The target is a small MoaD/ThiS family protein from Litoribacter, and the sequence here may be one domain of it. The site combines an exposed loop phenylalanine, the short helix that follows it, and a neighboring stretch of strands and loops with both greasy and polar side chains. The binder is a nanobody, numbered sequentially along its chain rather than by an antibody scheme.

Target sequence: MKIMAFGVIAEKLGQAELKIEQPQNISELRETLLNTYPQLASLKFTIALNKQVVSEDKAIGPDDEVALLPPFSGG

Starting nanobody: QVQLQESGGGLVQPGGSLRLSCAASGDISGLLSVGWYRQAPGHQRELVAVKFVGAPDGYTESVKGRFTISRDNARKMVYLQMNSLKPEDTAVYYCNAYILRGVGGGLYLYDYWGQGTQVTVSS

Modelled complex:
């Protein structure tokens, strides 16, 4: 699965596009990201699924799009 | 609605320079990034340079030190200065913007793209 990273997330990782093993839901996505990119453990980020910011543990399919967004509240 | 229009492409010899321009119109509230992508025949579109709101600029490795992205907020313009051009830089270059916006109780990531401008580096 290909994931786009924005702002300080892309800066910290040195790349704007990430690749991970296909997760089944948002909880597994977070675990897989941290296992593959341990540098993310020190960052706060918001997840967009199919261009919509999600707060729920939703299922993820093979054709879904994921983006990692920096927190915007408080700048 | 946001509209993007590129200009400044053309034919240039190796070692030459070009400056691409992108004019933005419409409401850019919620802007996350503006950037340039390129697509050569037979290749997928790839990121070239990106200017993030609130973070340093990003560049793909093959253009670092040669290309510079810049922004004129007052004129809503984004530029790509391309120096020391090589034949492998030949591609259609696309201006892009990502905007995060609230709609109907949700928060959504929108992407906007220009029509593209051709850059050809050939002797």
């Amino acid at each position: 699965m290909k994931i786009m990273a924005f702002g300080v997330i892309a800066e910290k990782l040195g790349q704007a596009e990430l690749k991970i093993e296909q997760p089944q839901n948002i909880s597994e996505l977070r675990e897989t990201l941290l296992n593959t990119y341990p540098q993310l453990a020190s960052l706060k980020f918001t997840i967009a699924l199919n261009k919509q910011v999600v707060s729920e543990d939703k299922a993820i399919g093979p054709d879904d799009e994921v983006a990692l967004l920096p927190p915007f509240s408080g700048g | 609605q946001v509209q993007l229009q590129e200009s400044g492409g053309g034919l240039v010899q190796p070692g030459g320079s070009l400056r691409l321009s992108c004019a933005a119109s419409g409401d850019i509230s919620g802007l996350l990034s503006v950037g340039w992508y390129r697509q050569a025949p037979g290749h997928q579109r790839e990121l070239v340079a990106v200017k993030f709101v609130g973070a340093p600029d990003g560049y793909t490795e093959s253009v670092k030190g040669r290309f510079t992205i810049s922004r004129d907020n007052a004129r809503k313009m984004v530029y790509l200065q391309m120096n020391s051009l090589k034949p492998e830089d030949t591609a259609v270059y696309y201006c892009n913007a990502y905007i995060l916006r609230g709609v109907g109780g949700g928060l959504y990531l929108y992407d906007y793209w220009g029509q593209g401008t051709q850059v050809t580096v050939s002797s």

All the structures and binding effects here come from computation, not measurement. Each mutant is made from the best design so far, the incumbent, and compared with it.

The nanobody's A55, in CDR2, rests against the target's G7 and V8. Would swapping the incumbent for the A55->L mutant improve binding? No, it's a predicted setback. The mutant has no reliable modelled pose, so its contacts are unknown, but leucine may be too bulky for a spot so close to the start of the target's helix.

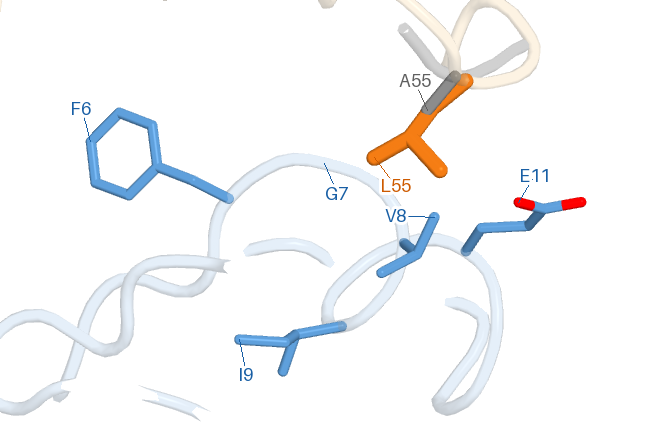
A55->L laid onto the earlier design's pose near target G7, V8 and E11, with the old side chain gray, the new one orange and the target's residues blue. Throughout, dashed lines are the polar contacts of just the one model drawn; the description keeps to bonds found in a majority of the models.

In CDR3, L100 leans on the target's L69 and F72. What does L100->D do to affinity? It lowers it sharply, by prediction, and the binding pose becomes uncertain. Aspartate would bring a charge to a greasy patch, probably giving up its water with no partner to compensate.

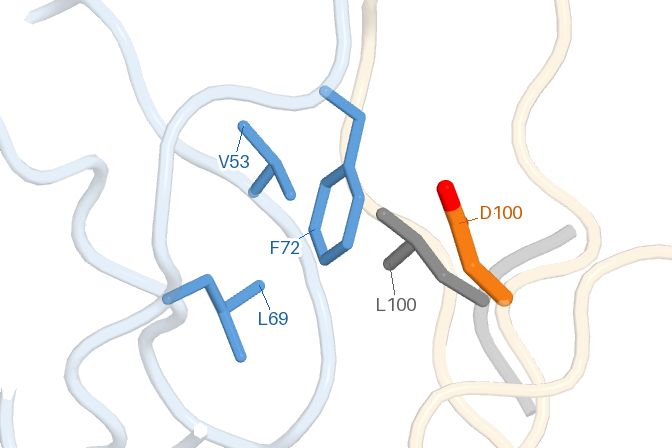
L100->D laid onto the earlier design's pose, beside target V53, L69 and F72.

D111, also in CDR3, forms a salt bridge with the target's K51. Is D111->W a neutral change? No, it's predicted to be highly detrimental, and no convincing pose emerges. Tryptophan cannot pair with the lysine's charge and needs far more room, and either problem could be responsible.

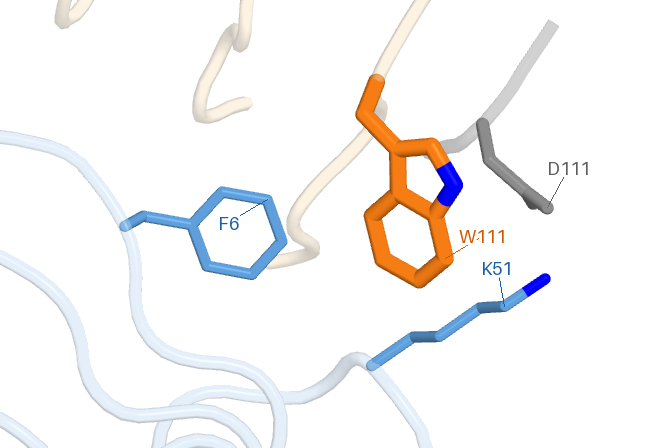
D111->W with target F6 and K51.

CDR1's L32 sits against the target's F6 and F72. Would the L32->G mutant bind more weakly than the incumbent, or more strongly? Much more weakly, the prediction says, with no dependable pose. Glycine removes the side chain that covers those rings, and it may loosen the loop too.

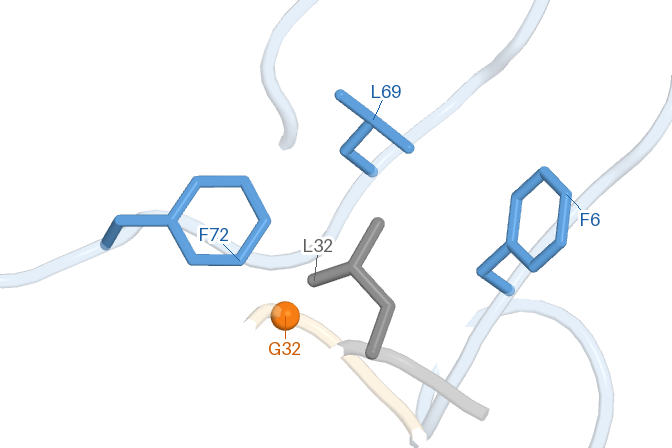
L32->G with target F6, L69 and F72.

Next door, the nanobody's S33 only grazes the target's F6. Would S33->E give us a better binder? No, it's a large computed setback. The pose is unresolved, but a long, charged side chain is plausibly a poor fit at the edge of an aromatic contact.

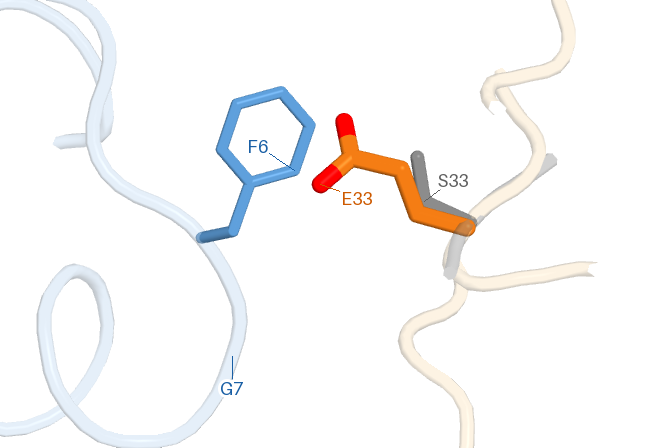
S33->E laid onto the earlier design's pose, near target F6 and G7.

What about S33->T, which keeps the hydroxyl beside the target's F6 and adds a methyl group? It lowers predicted affinity, though less than glutamate does, and again the pose is unreliable. Taken together, these mutants suggest that position 33 has little room for anything larger than serine.

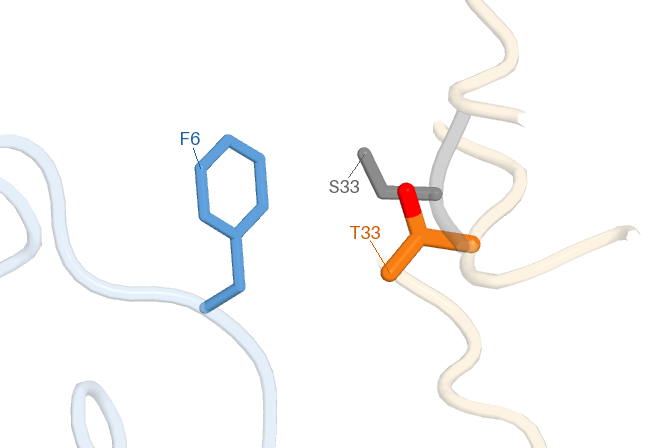
S33->T beside target F6.

CDR3's L109 touches the target's F6 and K51, and makes a backbone-to-backbone hydrogen bond with K51. Is L109->M neutral for binding? No, it's predicted to be beneficial. Methionine keeps those interactions and also reaches the target's A48, A67 and L69. Its longer, flexible, unbranched chain seems to settle into a hydrophobic hollow that leucine leaves unfilled. This mutant becomes the incumbent.

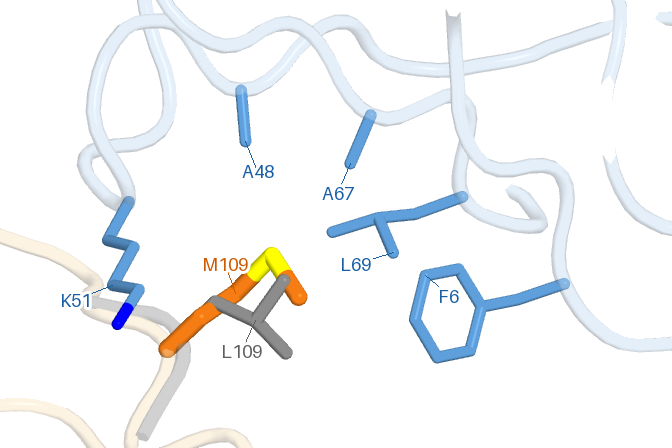
L109->M among target F6, A48, K51, A67 and L69.

Back at the nanobody's A55, against the target's G7 and V8, would A55->Y bind more weakly or more strongly? Far more weakly, according to the prediction. Tyrosine keeps both neighbors and adds the target's P70, but over in CDR3, Y98 loses a contact it has with the target's M4. As with leucine, bulk is the likely problem, here perhaps nudging the whole nanobody out of place.

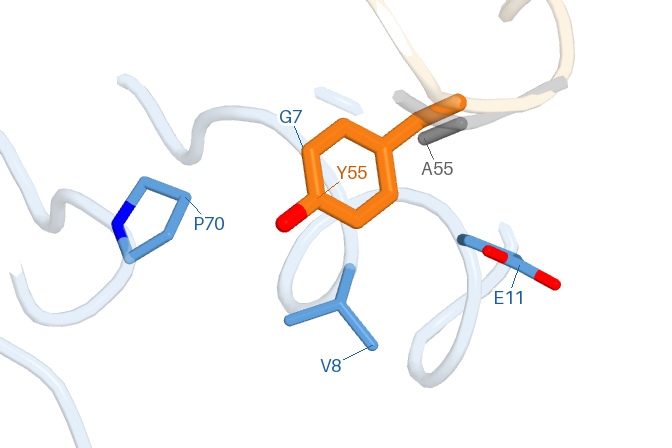
A55->Y with target G7, V8, E11 and P70.

G58, in CDR2, has no lasting contact with the target. Would trading the incumbent for the G58->Y mutant help? Yes, it's a predicted improvement. The tyrosine lies against the target's Q15 and A16, in the loop after the helix, and probably helps by covering surface that glycine cannot reach. It joins M109 in the incumbent.

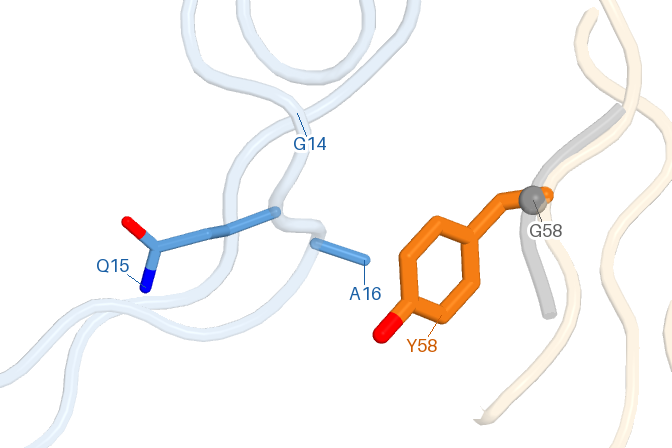
G58->Y near target G14, Q15 and A16.

In this incumbent, the nanobody's L32 rests on the target's F6. What does L32->I do to affinity? It lowers it, by prediction. Isoleucine still touches F6, so the contacts don't explain the loss. Branching closer to the backbone may suit the loop or the ring less well.

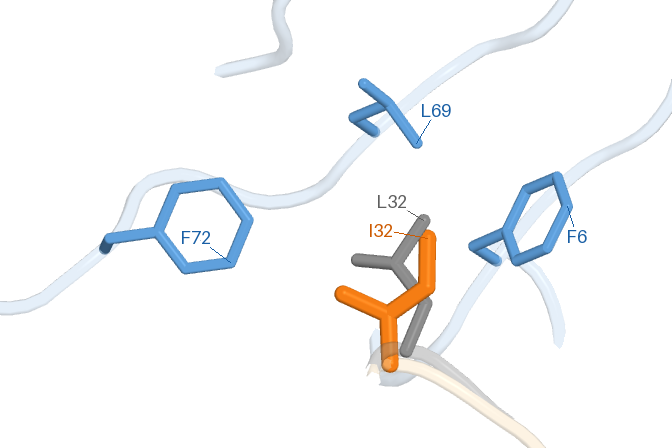
L32->I with target F6, L69 and F72.

CDR3's Y108 lies against the target's Q52 and hydrogen-bonds to it. Is Y108->F a neutral change? Yes, it's predicted to be about neutral. Phenylalanine loses the hydrogen bond but stays against Q52, suggesting that the hydroxyl adds little, perhaps because water serves the glutamine just as well. The incumbent keeps its tyrosine.

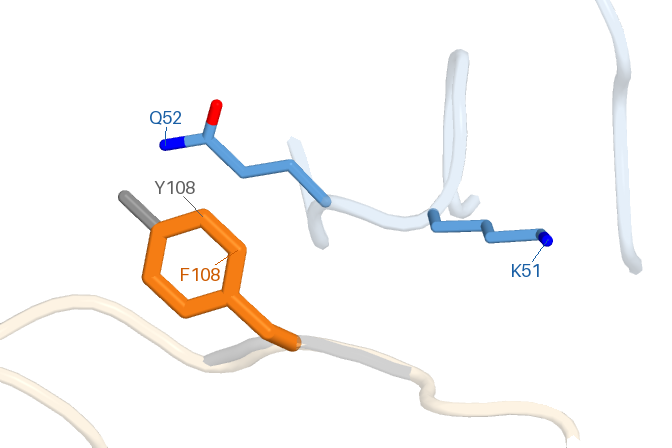
Y108->F with target K51 and Q52.

The nanobody's Y98 spans the target's M4 and F6. Would the Y98->L mutant bind more weakly or more strongly? Much more weakly, in the model. Leucine holds on to F6 but not M4, and contacts disappear elsewhere: S33 leaves the target's F6, A55 leaves V8, and M109 leaves A48. The broad, flat ring appears to help seat all three CDRs.

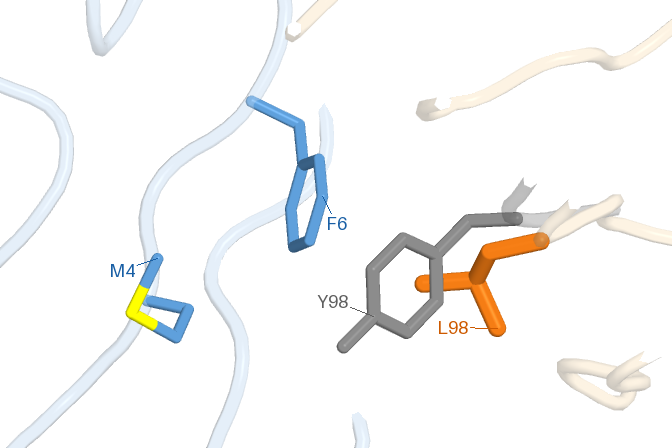
Y98->L with target M4 and F6.

CDR2's F52 nestles against the target's F6, G7 and A10. Would F52->W improve on the incumbent? No, it's a predicted setback. Tryptophan touches the same residues, while the nanobody's S33 loses touch with F6. The larger ring system may crowd a space that phenylalanine already fills.

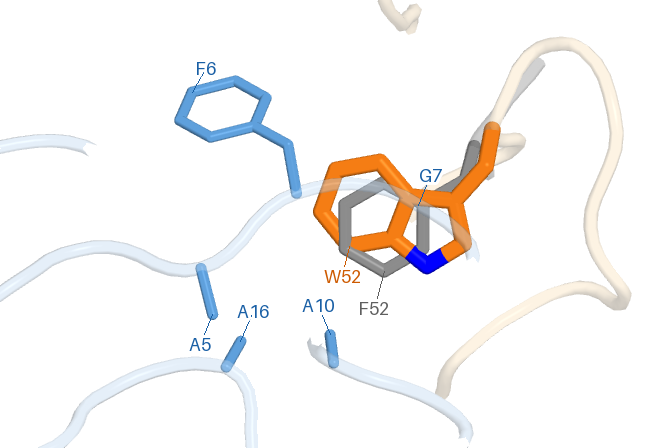
F52->W among target A5, F6, G7, A10 and A16.

The nanobody's Y58 covers the target's Q15 and A16. What does Y58->L do to affinity? It leaves it about unchanged, by prediction. Leucine keeps both contacts and also meets the target's A10 and G14, so this spot seems to want a sizeable side chain, aromatic or not. A longer contact list need not mean a better design, and Y58 stays.

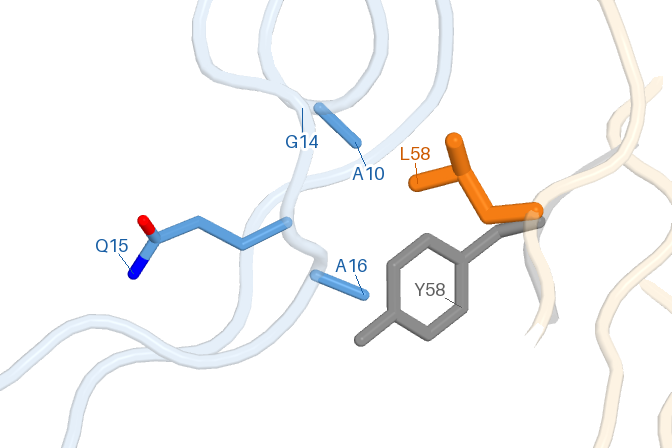
Y58->L with target A10, G14, Q15 and A16.

P56, in CDR2, presses against E11 on the target's helix. Is P56->S neutral as far as binding goes? No, the computed effect is beneficial. Serine hydrogen-bonds to E11 through both its backbone and its side chain, and neighboring A55 now touches E11 too. Proline has neither a backbone NH nor a hydroxyl, so offering these donors to the glutamate probably explains the gain. S56 is carried into the incumbent.

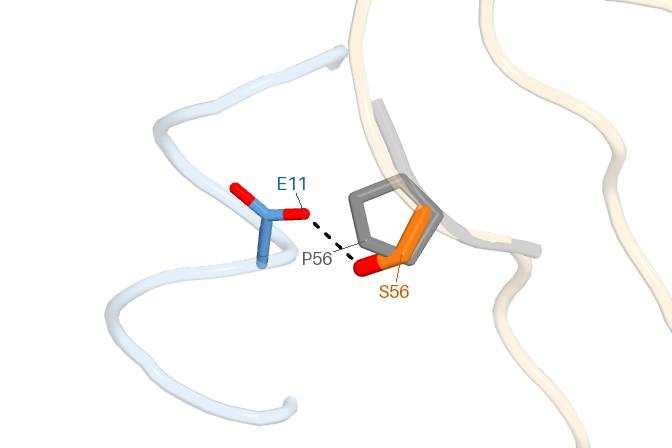
P56->S beside target E11.

Returning to the nanobody's Y98, which lies over the target's M4 and F6, would Y98->F bind more weakly or more strongly? Probably neither, as the two are predicted to be roughly equal. Phenylalanine keeps both contacts. Set beside the leucine mutant, this points to the aromatic ring as the important part and the hydroxyl as optional. Y98 remains.

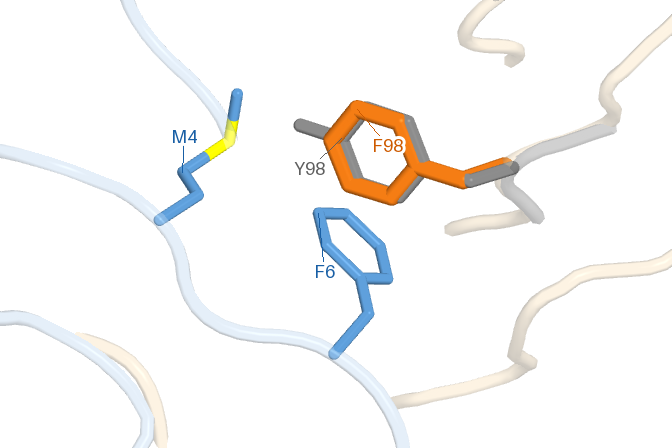
Y98->F with target M4 and F6.

The nanobody's S56 now hydrogen-bonds to the target's E11. Would swapping in S56->T improve things? No, it's a lateral change by prediction. Threonine preserves the backbone and side-chain hydrogen bonds and adds some close packing with E11, to no apparent benefit. The shared donors seem to be what counts, and the incumbent keeps serine.

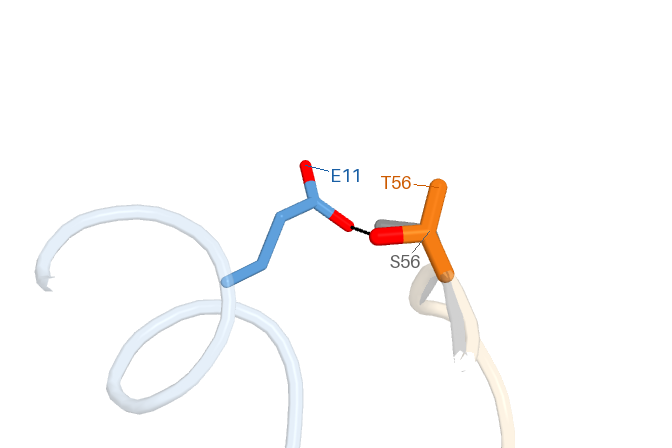
S56->T beside target E11.

The nanobody's M109 touches the target's F6, A48, K51, A67 and L69, with a backbone hydrogen bond to K51. What does M109->Y do to affinity? It lowers it, in the prediction. Tyrosine keeps A48, A67 and both interactions with K51, and gains M4, but it lets go of F6 and L69. The nanobody's S33 also loses F6, and L100 loses L69. A rigid ring probably cannot follow the hollow as methionine does, and disturbs its neighbors.

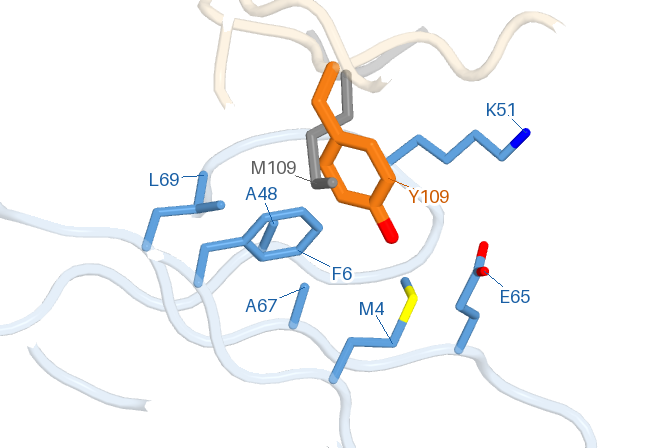
M109->Y among target M4, F6, A48, K51, A67 and L69.

The best design overall carries L109->M, G58->Y and P56->S. It is predicted to bind far better than the starting nanobody, and its modelled interface is a confident one.

Final nanobody: QVQLQESGGGLVQPGGSLRLSCAASGDISGLLSVGWYRQAPGHQRELVAVKFVGASDYYTESVKGRFTISRDNARKMVYLQMNSLKPEDTAVYYCNAYILRGVGGGLYMYDYWGQGTQVTVSS

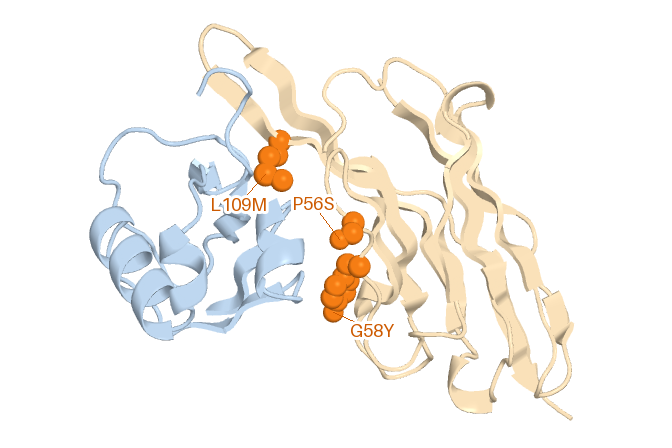
The whole final complex, with the target pale blue, the nanobody pale orange and the side chains that differ from the start as orange spheres.

So what does this target want from a binder? The predictions favor a snug hydrophobic collar around the target's F6: leucine at nanobody position 32, phenylalanine at 52, tyrosine or phenylalanine at 98, and a flexible methionine at 109 that reaches on to the target's A48, A67 and L69. Beside that, they favor keeping leucine at 100 against L69 and F72.

Around this core, the predictions favor serine or threonine at 56 to hydrogen-bond with the target's E11, tyrosine or leucine at 58 to cover Q15 and A16, and aspartate at 111 to pair with K51. Either tyrosine or phenylalanine serves at 108, against Q52. CDR3 also holds the target through backbone hydrogen bonds, from 109 to K51 and from 107 to V53, though no mutant tests their worth.

The predictions argue against enlarging the small residues at 33 and 55, putting charge at 33 or 100, and replacing the salt bridge at 111 with bulk. They also disfavor trimming or rebranching the leucine at 32, removing the ring at 98, and fitting tryptophan at 52 or tyrosine at 109. Near F6, the right shape appears to matter more than extra size.